Reading an antibody interface, edit by edit

The starting design is an antibody Fv that lies across a loop, a strand and a helix of its target, a DUF4440 domain-containing protein from Brevundimonas. All structures and outcomes here are computed predictions, not measurements.

Target: MSLAALTAVALLAAPPELQAAPFPTPPQALPAPATAGQCRPDPASAETPEALARRFHDIAFQQDIEAMAALLAPGAVLLNAHDDFRMSDTDFLSLLGVGRAGRTEIVQTLTSGAAAVLRERTATGGEILLVVQTDGGCVTGVTSFYD

Starting design: VH: EVQLQESGPSLVKPSQTLSLTCSVTGDSEDIGALSWIRKFPGNKLEYMGYIKKDGSAYYHPSLKSRISITRDTSKNQHYLQLSSVTTEDTATYYCANINGEYWGEGTLVTVSA VL: DIVLTQSPATLSVTPGDSVSLSCRASQSVDVFLHWYQQKSHESPRLLIKYFYILVSGIPSRFSGSGSGTDFTLSINSVETEDFGMYFCQQGFQHPWTFGGGTKLEIK

Binder residues carry H: for the heavy chain or L: for the light, numbered sequentially along each chain; unprefixed residues belong to the target. The heavy chain covers His82 to Arg86, with H:Tyr50 against Asp83, H:Lys52 hydrogen-bonded to the His82 backbone, and H:Asp30 in a salt bridge with Arg86. On the light chain, L:Tyr50 rests on Phe85, Met87 and Leu95, while L:Lys49 pairs with Asp91. Each candidate is compared with the reference, the best design so far.

If the binder carried H:Ile31 to Tyr and H:Lys52 to Ile, would binding get stronger? No, it is predicted to weaken sharply, and no reliable pose emerges. H:Ile31, in CDR-H1, only grazes Arg86 in the reference, whereas H:Lys52, in CDR-H2, lies against His82, Asp83 and Asp84. Isoleucine offers this acidic patch neither charge nor a side-chain hydrogen bond, a plausible cost, though the tyrosine may also contribute.

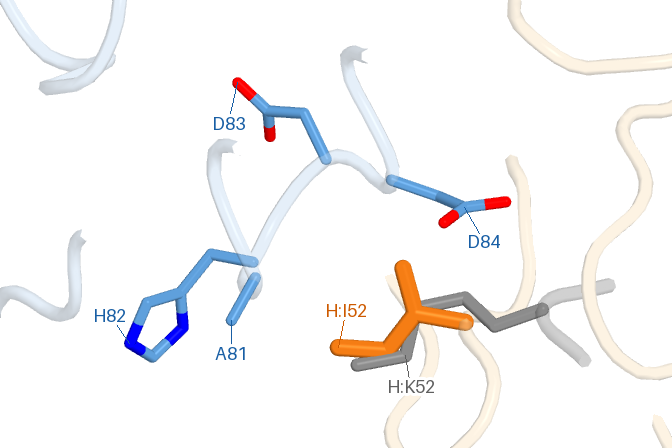
H:Lys52 to Ile beside Ala81 to Asp84, with the old side chain gray, the new one orange and target residues blue. Dashes in these pictures mark polar contacts in a single prediction; only those that persist from model to model count as bonds in the text.

L:Phe92 to Thr: keep or toss? Either, as predicted binding hardly changes. The CDR-L3 ring leans on Pro16, while the smaller threonine just brushes Met1 and Ser2. The pose shifts and L:Tyr52 picks up Pro31, so the ring's contact seems dispensable. The reference stays.

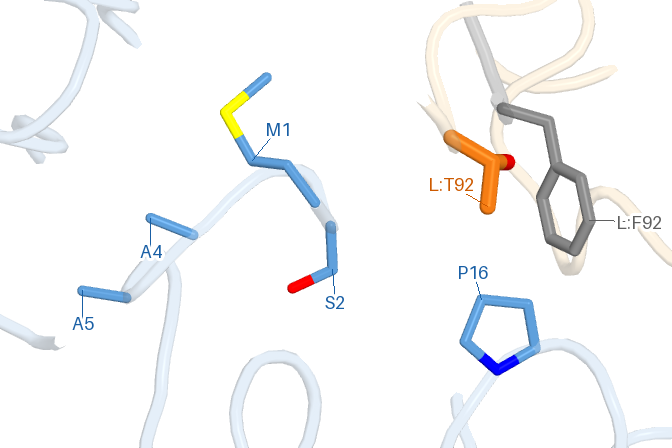
L:Phe92 to Thr, with Met1, Ser2 and Pro16.

Does a candidate with L:Phe32 to Tyr bind better or worse? Neither, by prediction. In CDR-L1, phenylalanine touches Leu11; tyrosine, with its added hydroxyl, hydrogen-bonds to the Leu11 and Ala13 backbones and meets Ala14. New hydrogen bonds need not pay, perhaps because they replace bonds to water. The starting design remains the reference.

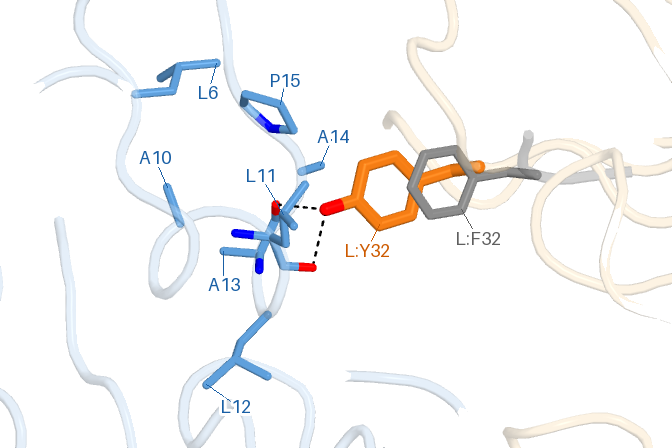
L:Phe32 to Tyr, with Leu11, Ala13 and Ala14.

Would H:Asn99 to Gln together with L:Gly91 to Pro strengthen binding? Yes, the prediction improves, and both edits carry forward. In CDR-H3, the longer glutamine stays on Phe85 but lacks asparagine's hydrogen bond to the Arg86 backbone. In CDR-L3, proline lightly touches Phe85 where glycine had no steady contact. The pose shifts, bringing L:Tyr50 against Asp91. Proline may stiffen its loop, but neither edit can be credited alone.

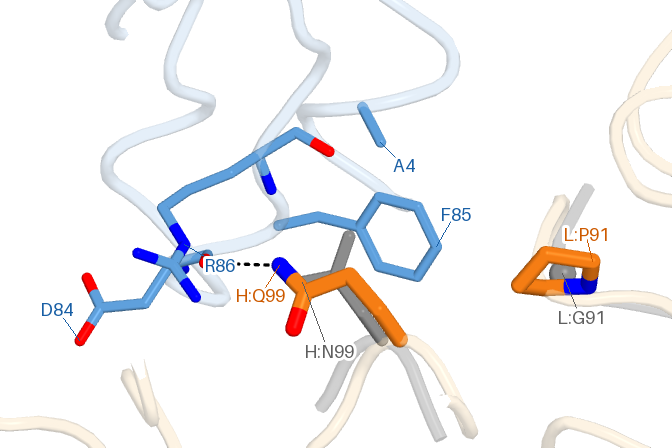
H:Asn99 to Gln and L:Gly91 to Pro, with Asp84, Phe85 and Arg86.

Keep or toss H:Ile98 to Val? Keep, because predicted binding improves. Isoleucine in CDR-H3 touches Asp83 and Phe85; valine, a carbon smaller, retains only Phe85, and neighbouring H:Gln99 now lies against Arg86. Trimming a greasy group beside an aspartate may let the loop settle more comfortably. This candidate becomes the reference.

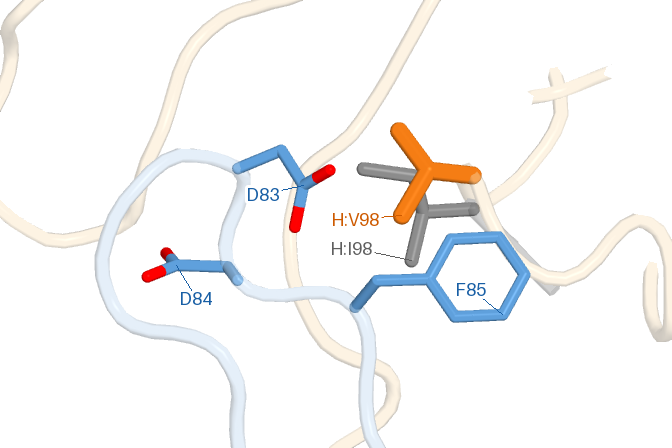
H:Ile98 to Val, with Asp83, Asp84 and Phe85.

Is binding better or worse with L:Trp96 to Arg? Much worse, according to the prediction. The CDR-L3 tryptophan sits against Asp83, and arginine, despite its complementary charge, barely reaches Asp83 or Phe85. The pose moves, H:Lys53 and H:Gln99 lose their hydrogen bonds to Asp84, and H:Gln99 leaves Arg86. The broad, rigid ring probably supports the interface in a way a flexible chain cannot.

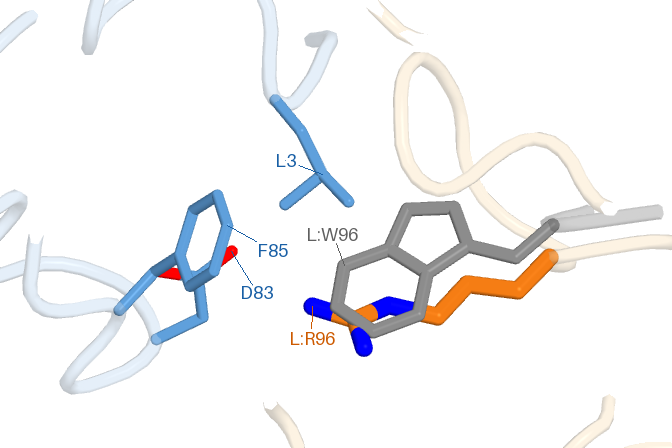
L:Trp96 to Arg, with Asp83 and Phe85.

If CDR-L2 carried L:Phe51 to Pro and L:Tyr52 to Leu, would binding strengthen? No, a steep drop is predicted. Both rings cover Val98, and the tyrosine also touches Leu30 and hydrogen-bonds to the Ser94 backbone. Leucine reaches Leu95 and Val98 without that bond, while proline merely skims Leu95. The pose shifts and H:Val98 leaves Phe85. Lost aromatic surface or a loop distorted by proline could each be responsible.

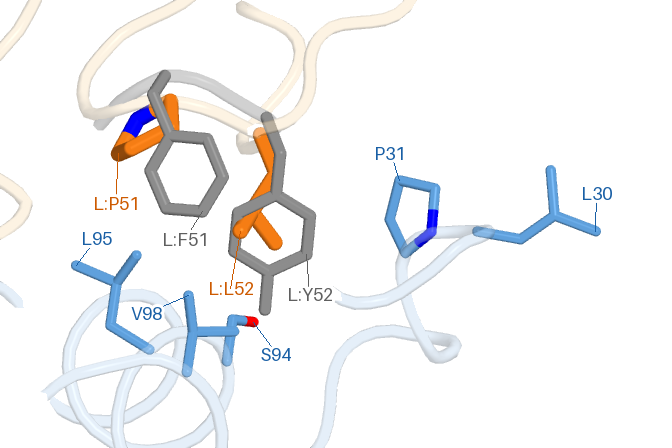
L:Phe51 to Pro and L:Tyr52 to Leu, with Leu30, Ser94, Leu95 and Val98.

H:Gly100 to Leu: keep or toss? Keep; modelled binding improves, making this the reference. Neither residue has a steady target contact from this CDR-H3 position. Nearby, H:Gln99 trades its hydrogen bond to the Asp84 backbone for one to the Arg86 backbone, and H:Val98 comes off Phe85. These contacts do not clearly explain the gain, though replacing glycine may restrain the loop.

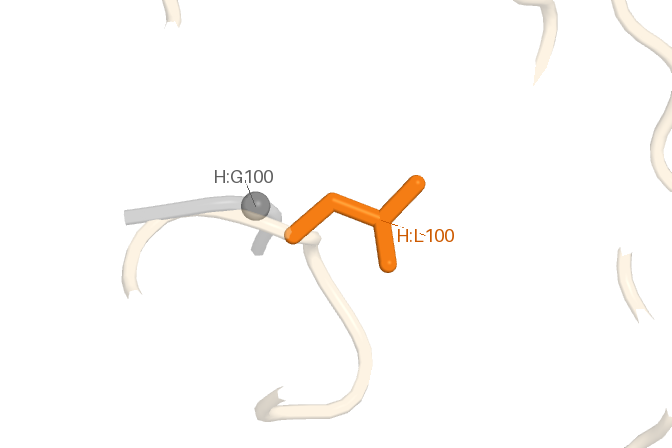
H:Gly100 to Leu, with the old binder laid onto the new pose and no target residue close enough to draw.

Would a candidate with H:Lys52 to Tyr and L:Asp30 to Asn bind better or worse? Far worse in the prediction, with no dependable pose. In the reference, the lysine hydrogen-bonds to the Ala81 and His82 backbones and lies along Asp83 and Asp84. L:Asp30, in CDR-L1, has no lasting contact. Losing the lysine's charge is therefore the likelier cause, although the pair does not isolate it.

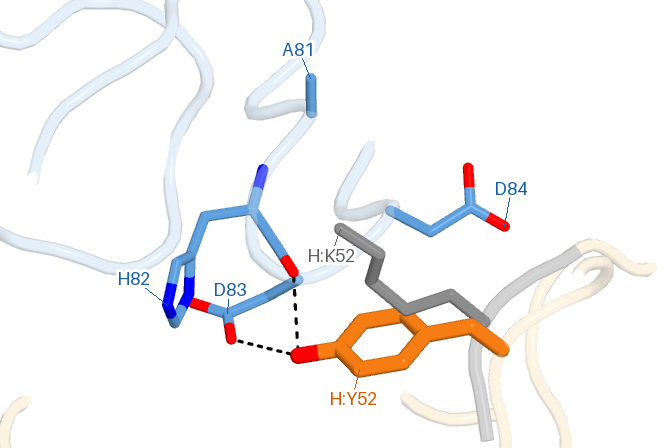
H:Lys52 to Tyr, with Ala81, His82, Asp83 and Asp84.

Would H:Tyr50 to Trp make binding stronger? No, it is expected to stay about the same, so tyrosine remains. The larger ring keeps the CDR-H2 contact with Asp83 and extends to His82. There appears to be room here, but no reward for filling it.

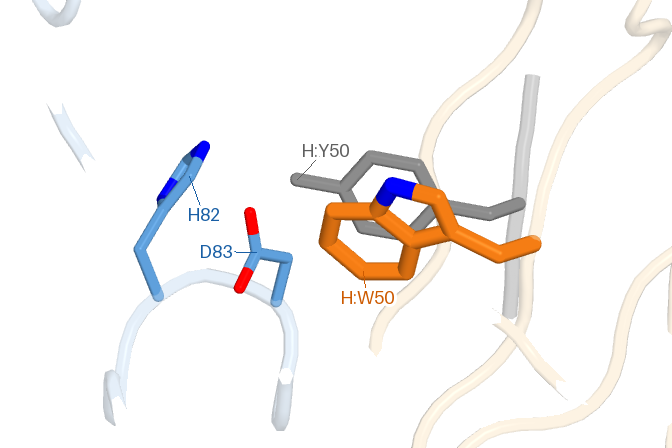
H:Tyr50 to Trp, with His82 and Asp83.

Keep or toss L:Lys49 to Ile with L:Pro91 to Thr? Toss, since predicted binding falls heavily and no trustworthy pose remains. Isoleucine cannot make the framework lysine's salt bridge with Asp91. Threonine replaces a rigid proline that by now rests on Phe85. Either loss could matter, and their shares cannot be separated.

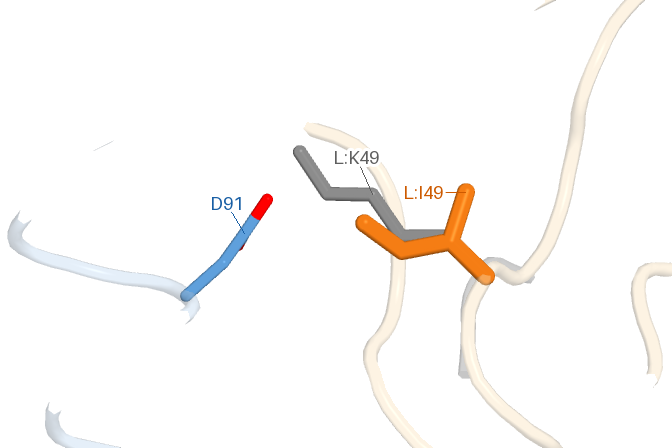
L:Lys49 to Ile beside Asp91, with the candidate laid onto the earlier design's pose.

Does L:Phe92 to Trp bind better or worse than the reference? Neither; the prediction is about level, and phenylalanine stays. In the current pose it only grazes Met1, Ser2 and Ala5, whereas tryptophan meets Leu6 and hydrogen-bonds through its backbone to Ser2. L:Phe51 gains Pro26 as L:Phe32 loses Thr7. With threonine also neutral earlier, this position seems indifferent to size.

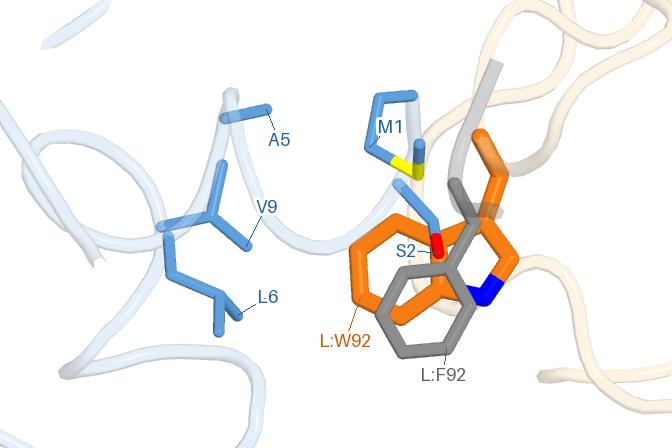
L:Phe92 to Trp, with Met1, Ser2, Ala5 and Leu6.

With H:Tyr50 to Asn and H:Lys52 to Tyr, would binding get stronger? No, it is predicted to be far weaker. The short asparagine loses hold of Asp83. The new tyrosine still bonds to the His82 backbone and touches His82 and Asp83, but misses Ala81 and Asp84 as the pose shifts. A neutral ring seems a poor substitute for lysine, though removing the ring at H:50 may hurt too.

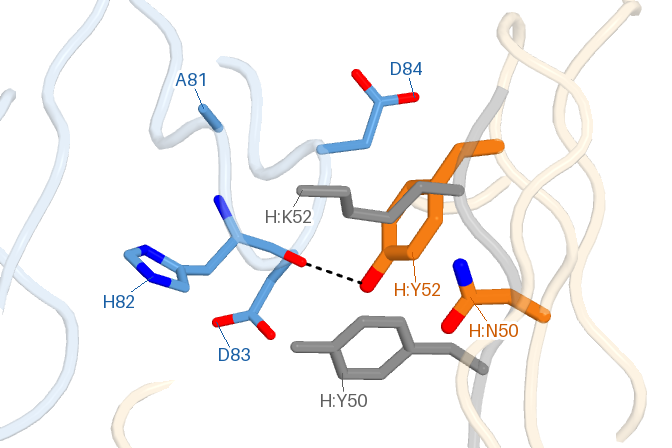
H:Tyr50 to Asn and H:Lys52 to Tyr, with Ala81, His82, Asp83 and Asp84.

H:Tyr50 to Phe: keep or toss? Either, for computed binding is essentially unchanged, and the reference stands. Phenylalanine still covers Asp83, suggesting the hydroxyl is unnecessary. H:Ala33 leaves Asp84, and the hydrogen bonds from H:Lys52 to His82 and from H:Gln99 to Arg86 disappear without evident cost.

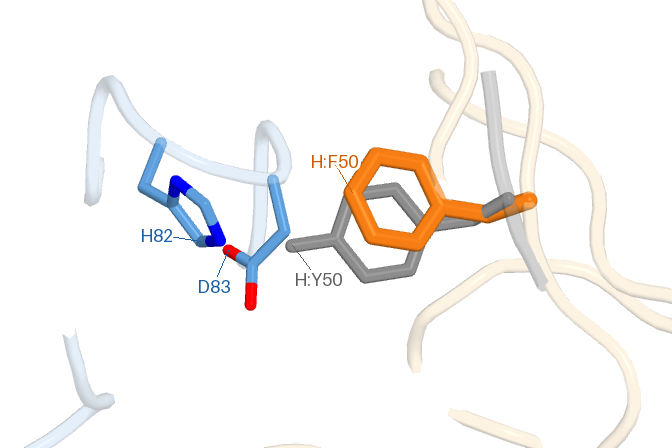
H:Tyr50 to Phe, with His82 and Asp83.

The best design carries H:Ile98 to Val, H:Asn99 to Gln, H:Gly100 to Leu and L:Gly91 to Pro. Its modelled interface is confident, and its predicted binding is far better than the starting design's.

Final design: VH: EVQLQESGPSLVKPSQTLSLTCSVTGDSEDIGALSWIRKFPGNKLEYMGYIKKDGSAYYHPSLKSRISITRDTSKNQHYLQLSSVTTEDTATYYCANVQLEYWGEGTLVTVSA VL: DIVLTQSPATLSVTPGDSVSLSCRASQSVDVFLHWYQQKSHESPRLLIKYFYILVSGIPSRFSGSGSGTDFTLSINSVETEDFGMYFCQQPFQHPWTFGGGTKLEIK

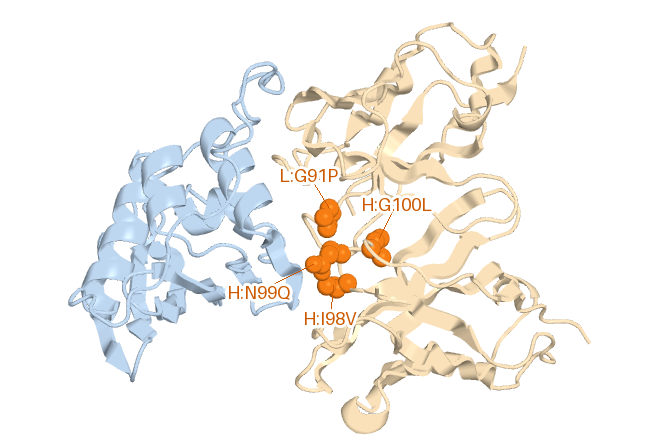
The whole final complex, with the target pale blue, the binder pale orange and the side chains that differ from the start as orange spheres.

The predictions favor a binder that holds Ala81 to Arg86 and the helix from Asp91 to Val98. At the acidic loop, they favor lysine at H:52, tryptophan at L:96 and an aromatic ring at H:50. Around Phe85 and Arg86, they favor glutamine at H:99 paired with proline at L:91, supported by the smaller valine at H:98 and leucine at H:100. Along the helix, they favor keeping lysine at L:49 opposite Asp91 and the CDR-L2 aromatic rings.

They disfavor arginine at L:96 and, on the evidence of paired edits only, neutral replacements for either lysine or the removal of the rings at L:51 and L:52. Extra contacts near the target's N terminus, from L:32 or L:92, bring no predicted gain.